Mutational analysis of a minibinder against a Nevskia glutaredoxin family protein

The starting design was an 88-residue minibinder modelled with a loop and several strands lying against a glutaredoxin family protein from Nevskia sp. All structures and effects described here were computed, and none was confirmed by experiment.

Target sequence: MADTSALTLLSREGCGLCEEFHEAFAAACPDLLPRLTVADVDSRAGWAGRWGKVIPVLIDDHGTLLCETFFDEHRLRAALADGAGR

Starting binder sequence: RSSYINIVDSKEGKLSTEEIIADVTAEAAKLGLELISASRVEFDPYHDGLRMVFRRPSDGKEFTARVVIAEDENEDESYYKNAQLREN

Co-folded model of the target and the binder:
């Protein structure tokens, strides 16, 4: 079963809230950390247009929003559980 | 590390700063907290919002909430995202 889908934290250089989000994710979810990539939201036009004003944003490989702004483990794990049911 | 309480999720709509303060204050009141102050702040180059300080009257402890405020330029709407409450 593929619970190895990518998780992407959309970020930007100098985004202090993005750094805090990343640190909180790493501390709370070591089990998910191998799936995480931190990416520049401006590296793709589709990301910049949709997410550029609302980073930090954590998305799955389908572009589904999992968690945003302030890291929340409960919200993240609930979103992952909902996606698995689909 | 401070404990946190998520008191308001993201809320869309055209809201003034005063309406945002009132909304967050009402949610904090459900937790027994009273607003002491609210001030506009820049959290980083990409995030502006409010730093709101609350007091819990039962024991006198103070808490800080960070509220990120953003505007939808195309529709002239403001929205905000709740921050963690942290004991000062």
């Amino acid at each position: 079963m593929a619970d190895t889908s990518a998780l992407t934290l959309l970020s930007r250089e100098g985004c202090g809230l993005c750094e805090e989000f990343h640190e909180a994710f790493a501390a709370a979810c070591p089990d998910l950390l191998p799936r995480l990539t931190v990416a520049d939201v401006d590296s793709r036009a589709g990301w910049a247009g949709r997410w550029g004003k609302v980073i930090p944003v954590l998305i799955d490989d389908h572009g589904t929003l999992l968690c945003e702004t302030f890291f929340d483990e409960h919200r993240l794990r609930a979103a992952l559980a909902d996606g698995a049911g689909r | 590390r401070s404990s946190y309480i998520n008191i308001v999720d993201s809320k869309e709509g055209k809201l003034s700063t005063e309406e945002i303060i009132a909304d967050v204050t009402a949610e904090a009141a459900k937790l027994g907290l009273e607003l002491i102050s609210a001030s506009r702040v820049e959290f980083d180059p990409y995030h502006d919002g409010l730093r709101m300080v609350f007091r819990r009257p039962s024991d006198g402890k103070e808490f800080t909430a960070r509220v990120v405020i953003a505007e939808d330029e195309n529709e002239d709407e403001s929205y905000y995202k709740n921050a963690q409450l942290r004991e000062n």

In the binder's loop, F43 rested on target L17, while D44 lay against target C15 and G16 and hydrogen bonded to the backbone of G16 and L17. Binder Y46 covered target R12, G14 and C15 and bonded to the E13 backbone. Binder H47 touched target L17 and I55 and bonded to the I55 backbone.

On the binder's strands, R66 formed a salt bridge with target E20, and both R66 and V68 leaned on target F70. Binder K81 paired with target E68, and binder V68 and K81 met target T69. Binder N6 and Q84 hydrogen bonded to target D72 and the target F71 backbone, respectively. Each variant was compared with the baseline, the best design up to that point.

H47E gave a large predicted loss. The variant could not be placed reliably on the target, so its contacts were unknown. Histidine had supplied a backbone hydrogen bond beside the nonpolar target residues L17 and I55. Glutamate probably suited this site poorly, since its charged side chain is costly to bury and cannot donate a hydrogen bond.

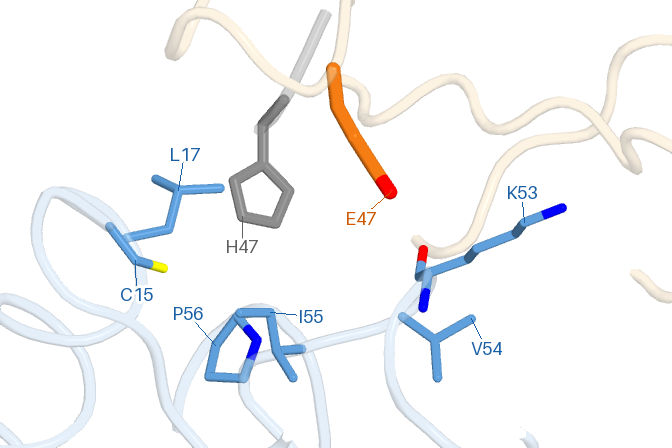
H47E laid onto the earlier design's pose near target L17 and I55, with the old side chain gray, the new one orange and target residues blue. Here and below, any dashes link polar atoms that lie close in one sampled model; the text goes by what most predictions agree on, which may be fewer bonds.

N6Q, L31K and H47D together were expected to reduce affinity sharply. Again, no dependable pose emerged. Binder N6 had bonded to target D72, whereas helical L31 had no lasting contact. A second acid at position 47 was a plausible cause, although the three mutations were not separated.

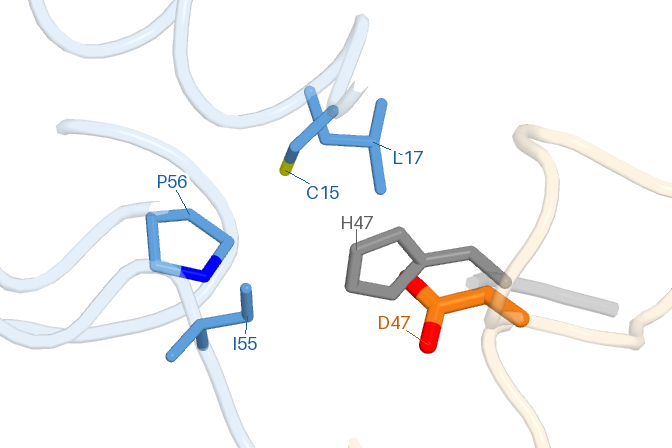
H47D laid onto the earlier design's pose beside target C15, L17, I55 and P56.

Combining D44N with H47S produced a large predicted loss, and the pose was uncertain. Both original residues had bonded to the target backbone. Asparagine lacks the charge that helps aspartate accept bonds from backbone amides, and serine may have been too short to reach target I55. Either could have mattered.

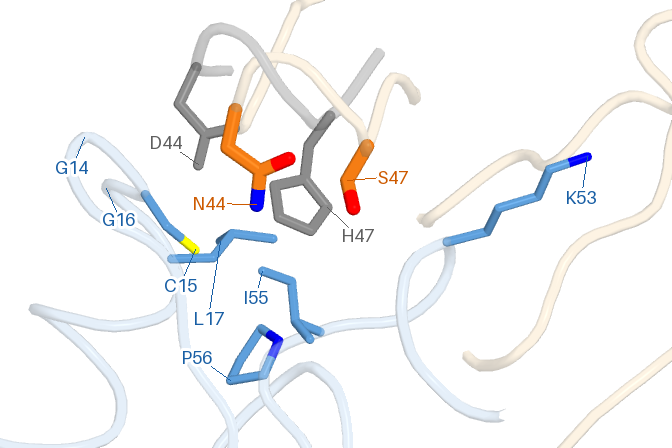
D44N and H47S with target C15, G16, L17 and I55.

D9G, A70L and Y79V yielded a predicted gain and were carried forward. The larger leucine at binder position 70 began to brush target K53 and V54, while positions 9 and 79 gave up faint contacts with target R75 and V54, respectively. Added nonpolar contact may have helped, but no single mutation could be credited.

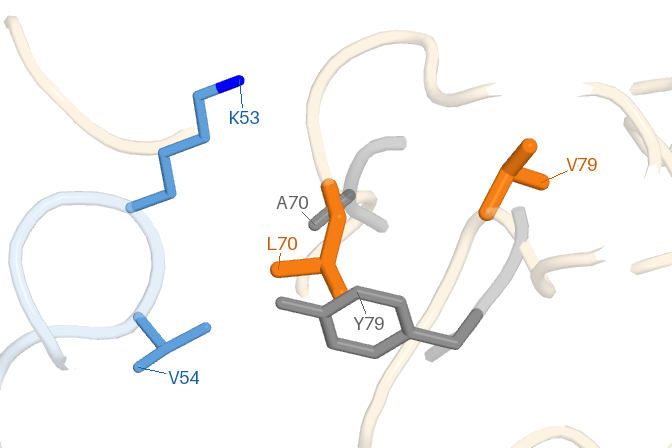
A70L and Y79V near target K53 and V54.

For D44E with P45K, the predicted loss was large. Glutamate retained the backbone bonds to target G16 and L17, but its packing shifted from C15 and G16 to G16 and L17. The lysine only grazed target E13 and G14. A longer acid or the removal of a rigid proline may have disturbed the binder's loop.

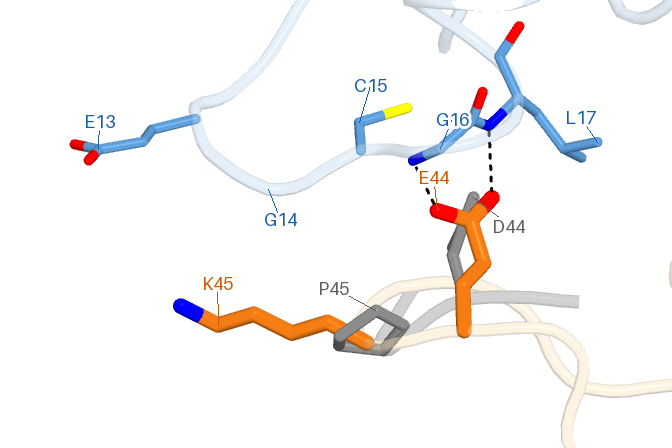
D44E and P45K along target residues E13 to L17.

K81F was expected to enhance affinity and entered the baseline. The salt bridge to target E68 disappeared, and the phenylalanine found no consistent partner, although binder V68 gained contact with target L17. The lysine's ion pair was evidently dispensable. The benefit may have been indirect, through the way the binder's strands sat.

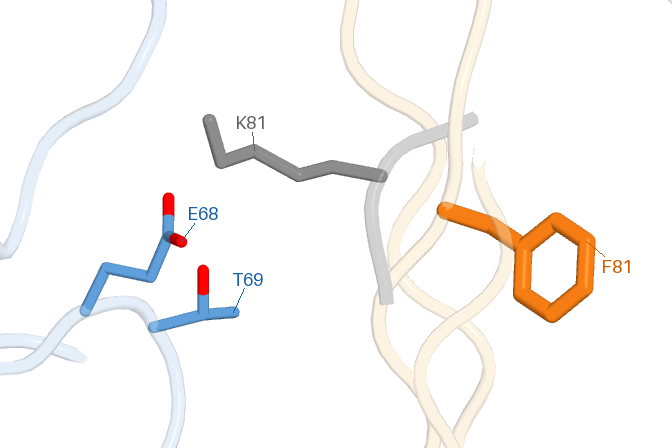
K81F near target E68 and T69.

P45F left predicted affinity essentially unchanged and was not retained. Like proline, the phenylalanine only skimmed target G14, so its ring added little interface. A new salt bridge between binder D72 and target R50 brought no net benefit. Proline itself therefore seemed inessential here.

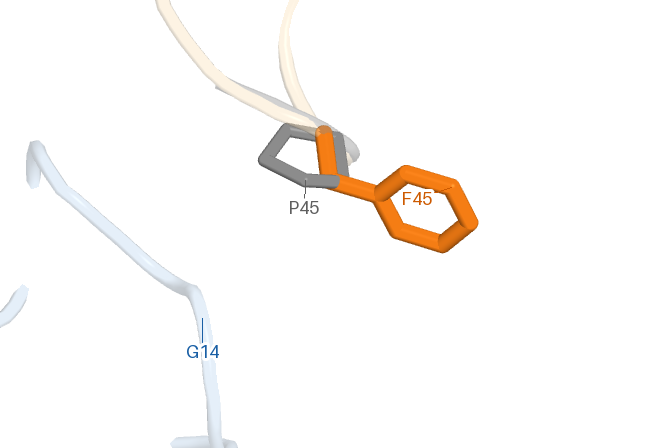
P45F beside target G14.

A predicted loss followed from P45N with N82S. Position 45 stayed in marginal contact with target G14. Serine at position 82 touched target T69 and F70 but lacked the asparagine's hydrogen bond to T69, and binder V68 lost contact with target L17. The missing bond offered a likely, though not isolated, explanation.

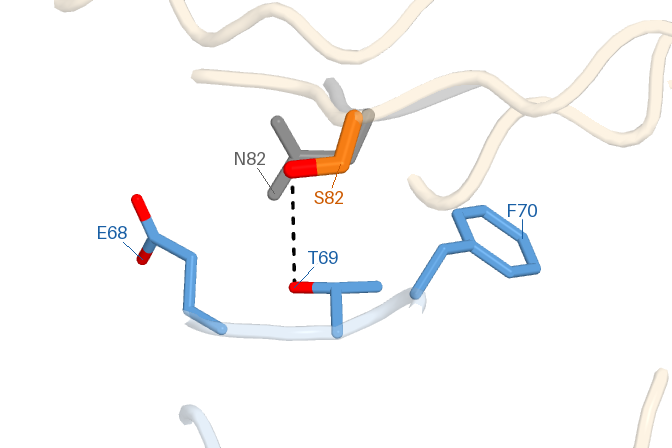
N82S with target E68, T69 and F70.

H47N with V79R brought a predicted gain, and both joined the baseline. Asparagine preserved the contact with target L17 and the bond to the I55 backbone, consistent with its ability to mimic a histidine's neutral hydrogen bonding group. Binder R79 made no persistent contact, and binder V68 no longer met target L17. These contacts did not explain the gain.

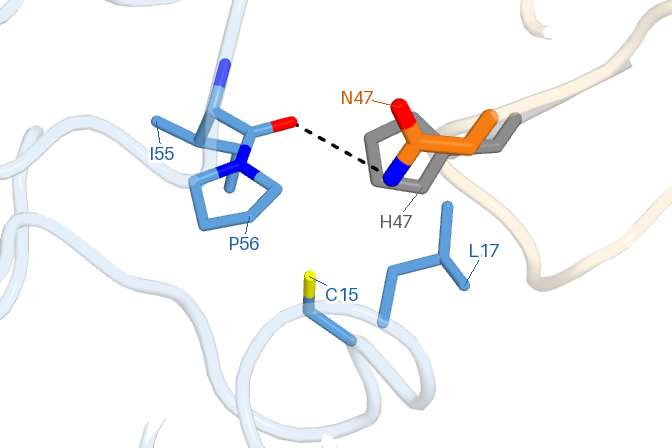
H47N among target C15, L17, I55 and P56.

The pair Y4M and N82K was expected to reduce affinity. Methionine lost the tyrosine's light contacts with target F71, D72 and E73. The lysine formed a salt bridge with target E68, but gave up the hydrogen bond to T69 and approached the like-charged target R75. Those costs may have outweighed the new ion pair.

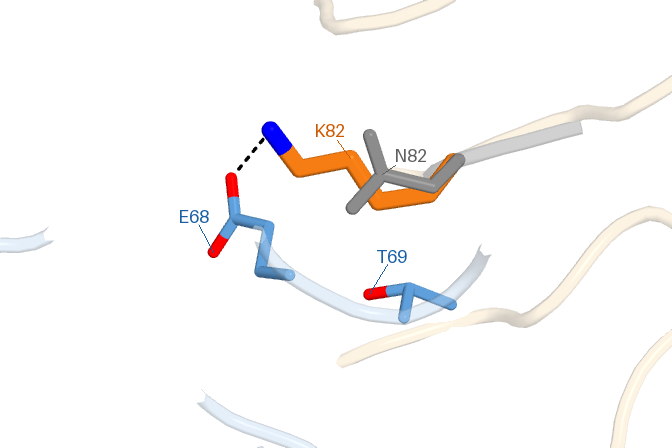
N82K next to target E68 and T69.

Y80F made no appreciable difference to predicted affinity, and the baseline stood. Removing the hydroxyl ended faint contacts with target V54 and E68, while binder Y4 gained a bond to the target F71 backbone. The hydroxyl at position 80 appeared to contribute little.

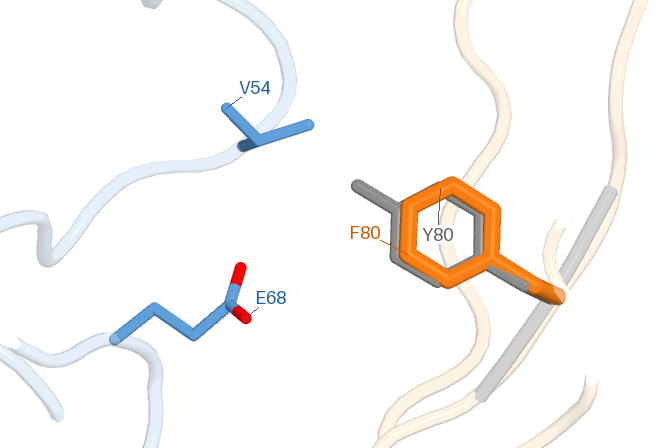
Y80F near target V54 and E68.

P45D, R66E and N74D resulted in a predicted loss. Binder E66 still lay against target F70, but faced target E20 with a like charge where arginine had formed a salt bridge. Binder D74 lost the asparagine's bond to the target G49 backbone, and position 45 remained peripheral. Repulsion from E20 was the most evident liability among the three.

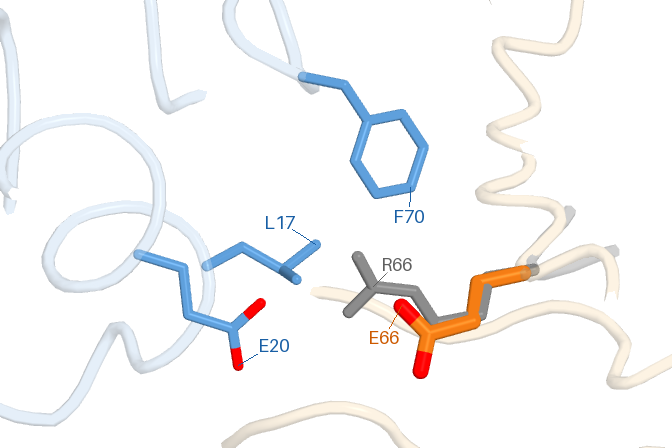
R66E with target L17, E20 and F70.

F43M with N82K was expected to reduce affinity substantially. The lysine again traded the target T69 hydrogen bond for a salt bridge with E68, close to R75. Methionine still reached target L17. Because this loss exceeded that of N82K with Y4M on the same baseline, the flat, rigid ring of binder F43 probably served better than a flexible chain.

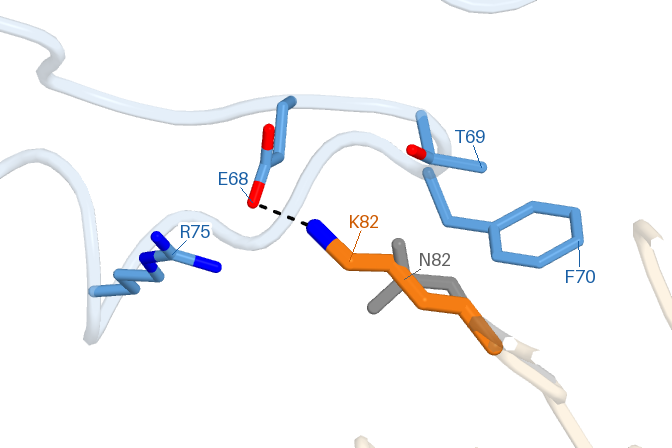
N82K among target E68, T69, F70 and R75.

Y46E alone caused a predicted loss. Glutamate formed a salt bridge with target R12 but surrendered the tyrosine's contacts with G14 and C15 and its bond to the E13 backbone. Binder D44 also lost its packing with target G16. New contacts from binder Y4, K11 and V68 did not compensate, suggesting that broad coverage of this target loop mattered more than charge pairing.

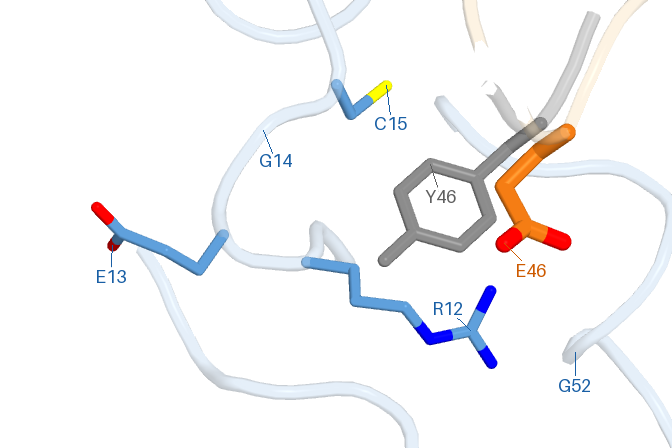
Y46E beside target R12, E13, G14 and C15.

E71D and N74R were expected to enhance affinity and were adopted. Binder position 71 stayed in slight contact with target K53 and V54. Binder R74 exchanged a bond to the target G49 backbone for contact with R50, despite their shared charge, and binder K11 paired with target E68 near R75. Arginines can stack, which may have helped, but the source of the gain was unresolved.

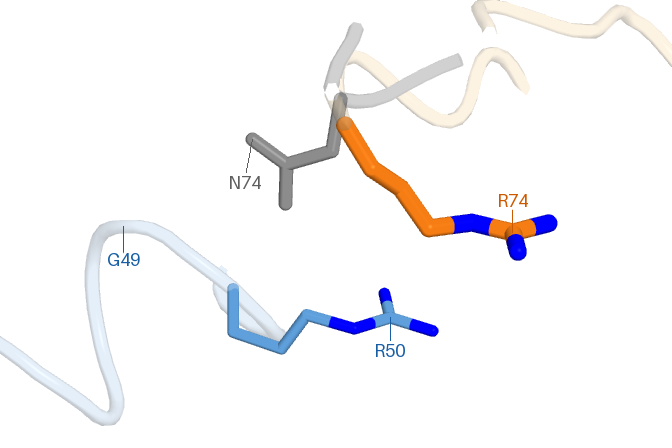
N74R near target G49 and R50.

Restoring histidine with N47H was neutral in the prediction, so asparagine was kept. Both residues touched target L17 and bonded to the I55 backbone. Binder V68 regained target L17 as binder N82 lost touch with target E68. This equivalence hinted that the earlier gain owed something to V79R, though the background had since changed.

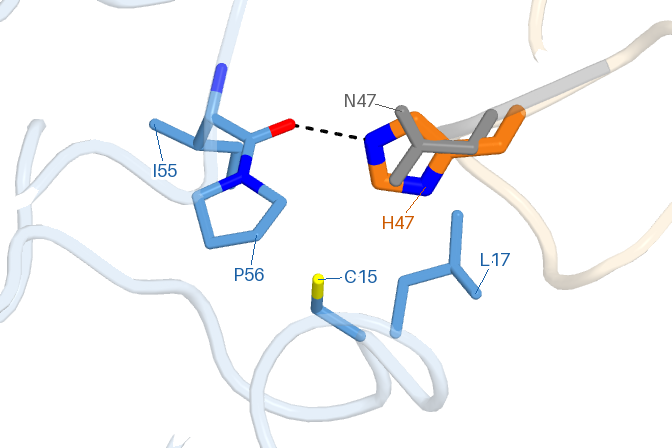
N47H with target C15, L17, I55 and P56.

N47Q with D72S led to a large predicted loss. The longer glutamine kept the bond to target I55 but lost contact with L17. Serine removed binder D72's salt bridge with target R50 and its contact with V54, possibly leaving binder R74 beside R50 without a balancing acid. The links from binder K11 to target E68 and from binder D44 to target G16 also weakened, the former losing its salt bridge and the latter its packing.

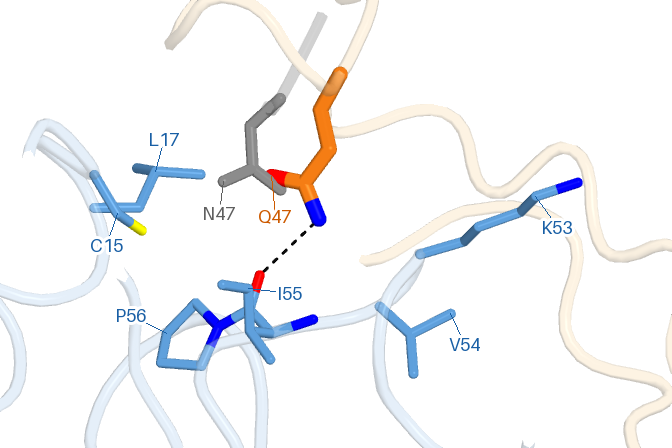
N47Q near target L17, V54 and I55.

Y46H, E73I and A83V were together expected to reduce affinity greatly. Histidine retained target R12, C15 and the E13 backbone bond but no longer covered G14. Isoleucine abolished binder E73's salt bridge with target K53, while position 83 still only grazed target F70. Salt bridges from binder K11 and D72 vanished too, so the cost was probably spread across several sites.

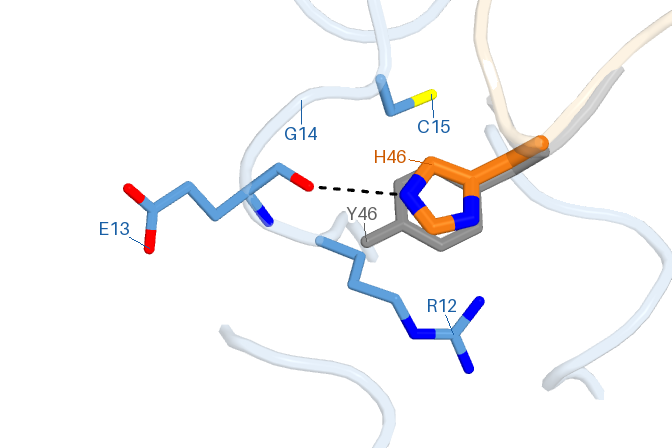
Y46H along target R12, E13, G14 and C15.

With R66Q and Y80P came a large predicted loss. Glutamine stayed against target F70 but could not form the salt bridge with E20. Proline lost the tyrosine's faint contacts and may have distorted its strand, as it lacks a backbone amide hydrogen. Binder L70 also left target V54, and binder K11 no longer paired with target E68. The loss exceeded that of the variant containing R66E, suggesting that the proline contributed.

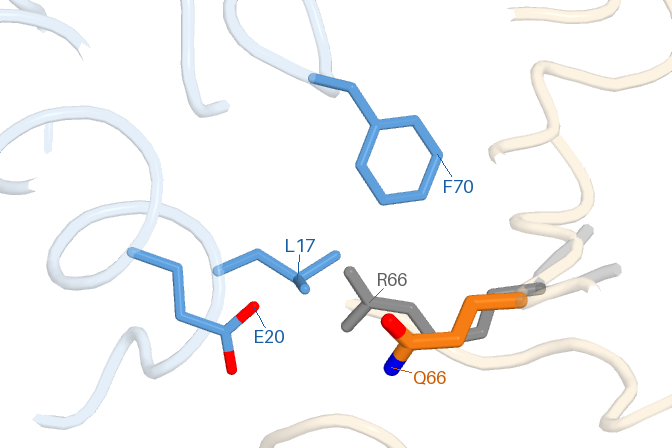
R66Q beside target L17, E20 and F70.

The best design overall was the baseline established by E71D and N74R. It differed from the start by D9G, H47N, A70L, E71D, N74R, Y79R and K81F, had a confidently modelled interface, and represented a large predicted gain.

Final binder sequence: RSSYINIVGSKEGKLSTEEIIADVTAEAAKLGLELISASRVEFDPYNDGLRMVFRRPSDGKEFTARVVILDDEREDESRYFNAQLREN

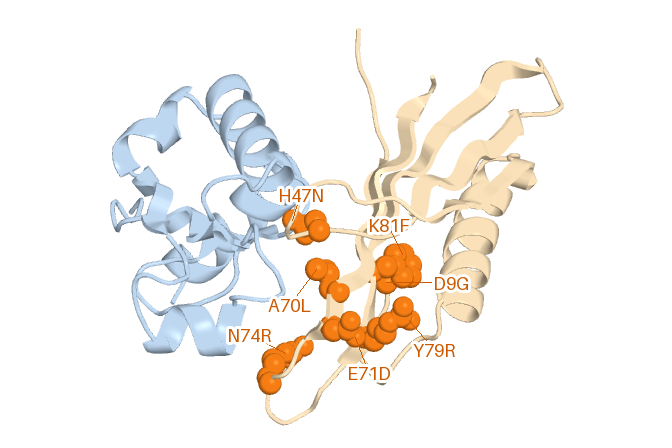
The final complex, with the target pale blue, the binder pale orange and side chains that differ from the start as orange spheres.

The predictions favored a binder loop closely fitted to target residues R12 to L17 and I55. That meant phenylalanine at binder position 43 against L17, a short acid at 44 for the G16 and L17 backbone, and tyrosine at 46 across R12 to C15. Position 47 suited asparagine or histidine, each able to touch L17 while bonding to the I55 backbone. Single mutations supported the preferences at 46 and 47 most directly, and the others rested on combined changes.

Around that loop, the predictions favored arginine at binder position 66 for target E20, and asparagine at 82 for target T69. The best design also placed nonpolar V68 and L70 against target F70 and V54, and acids at binder positions 72 and 73 against target R50 and K53, with binder R74 beside R50. Phenylalanine was preferred to lysine at binder position 81 and was tolerated at 45 and 80. The changes to avoid, on these predictions, were acids at binder positions 46, 47 and 66, probably proline in the strand at 80, and trading an established hydrogen bond or aromatic contact for a new salt bridge.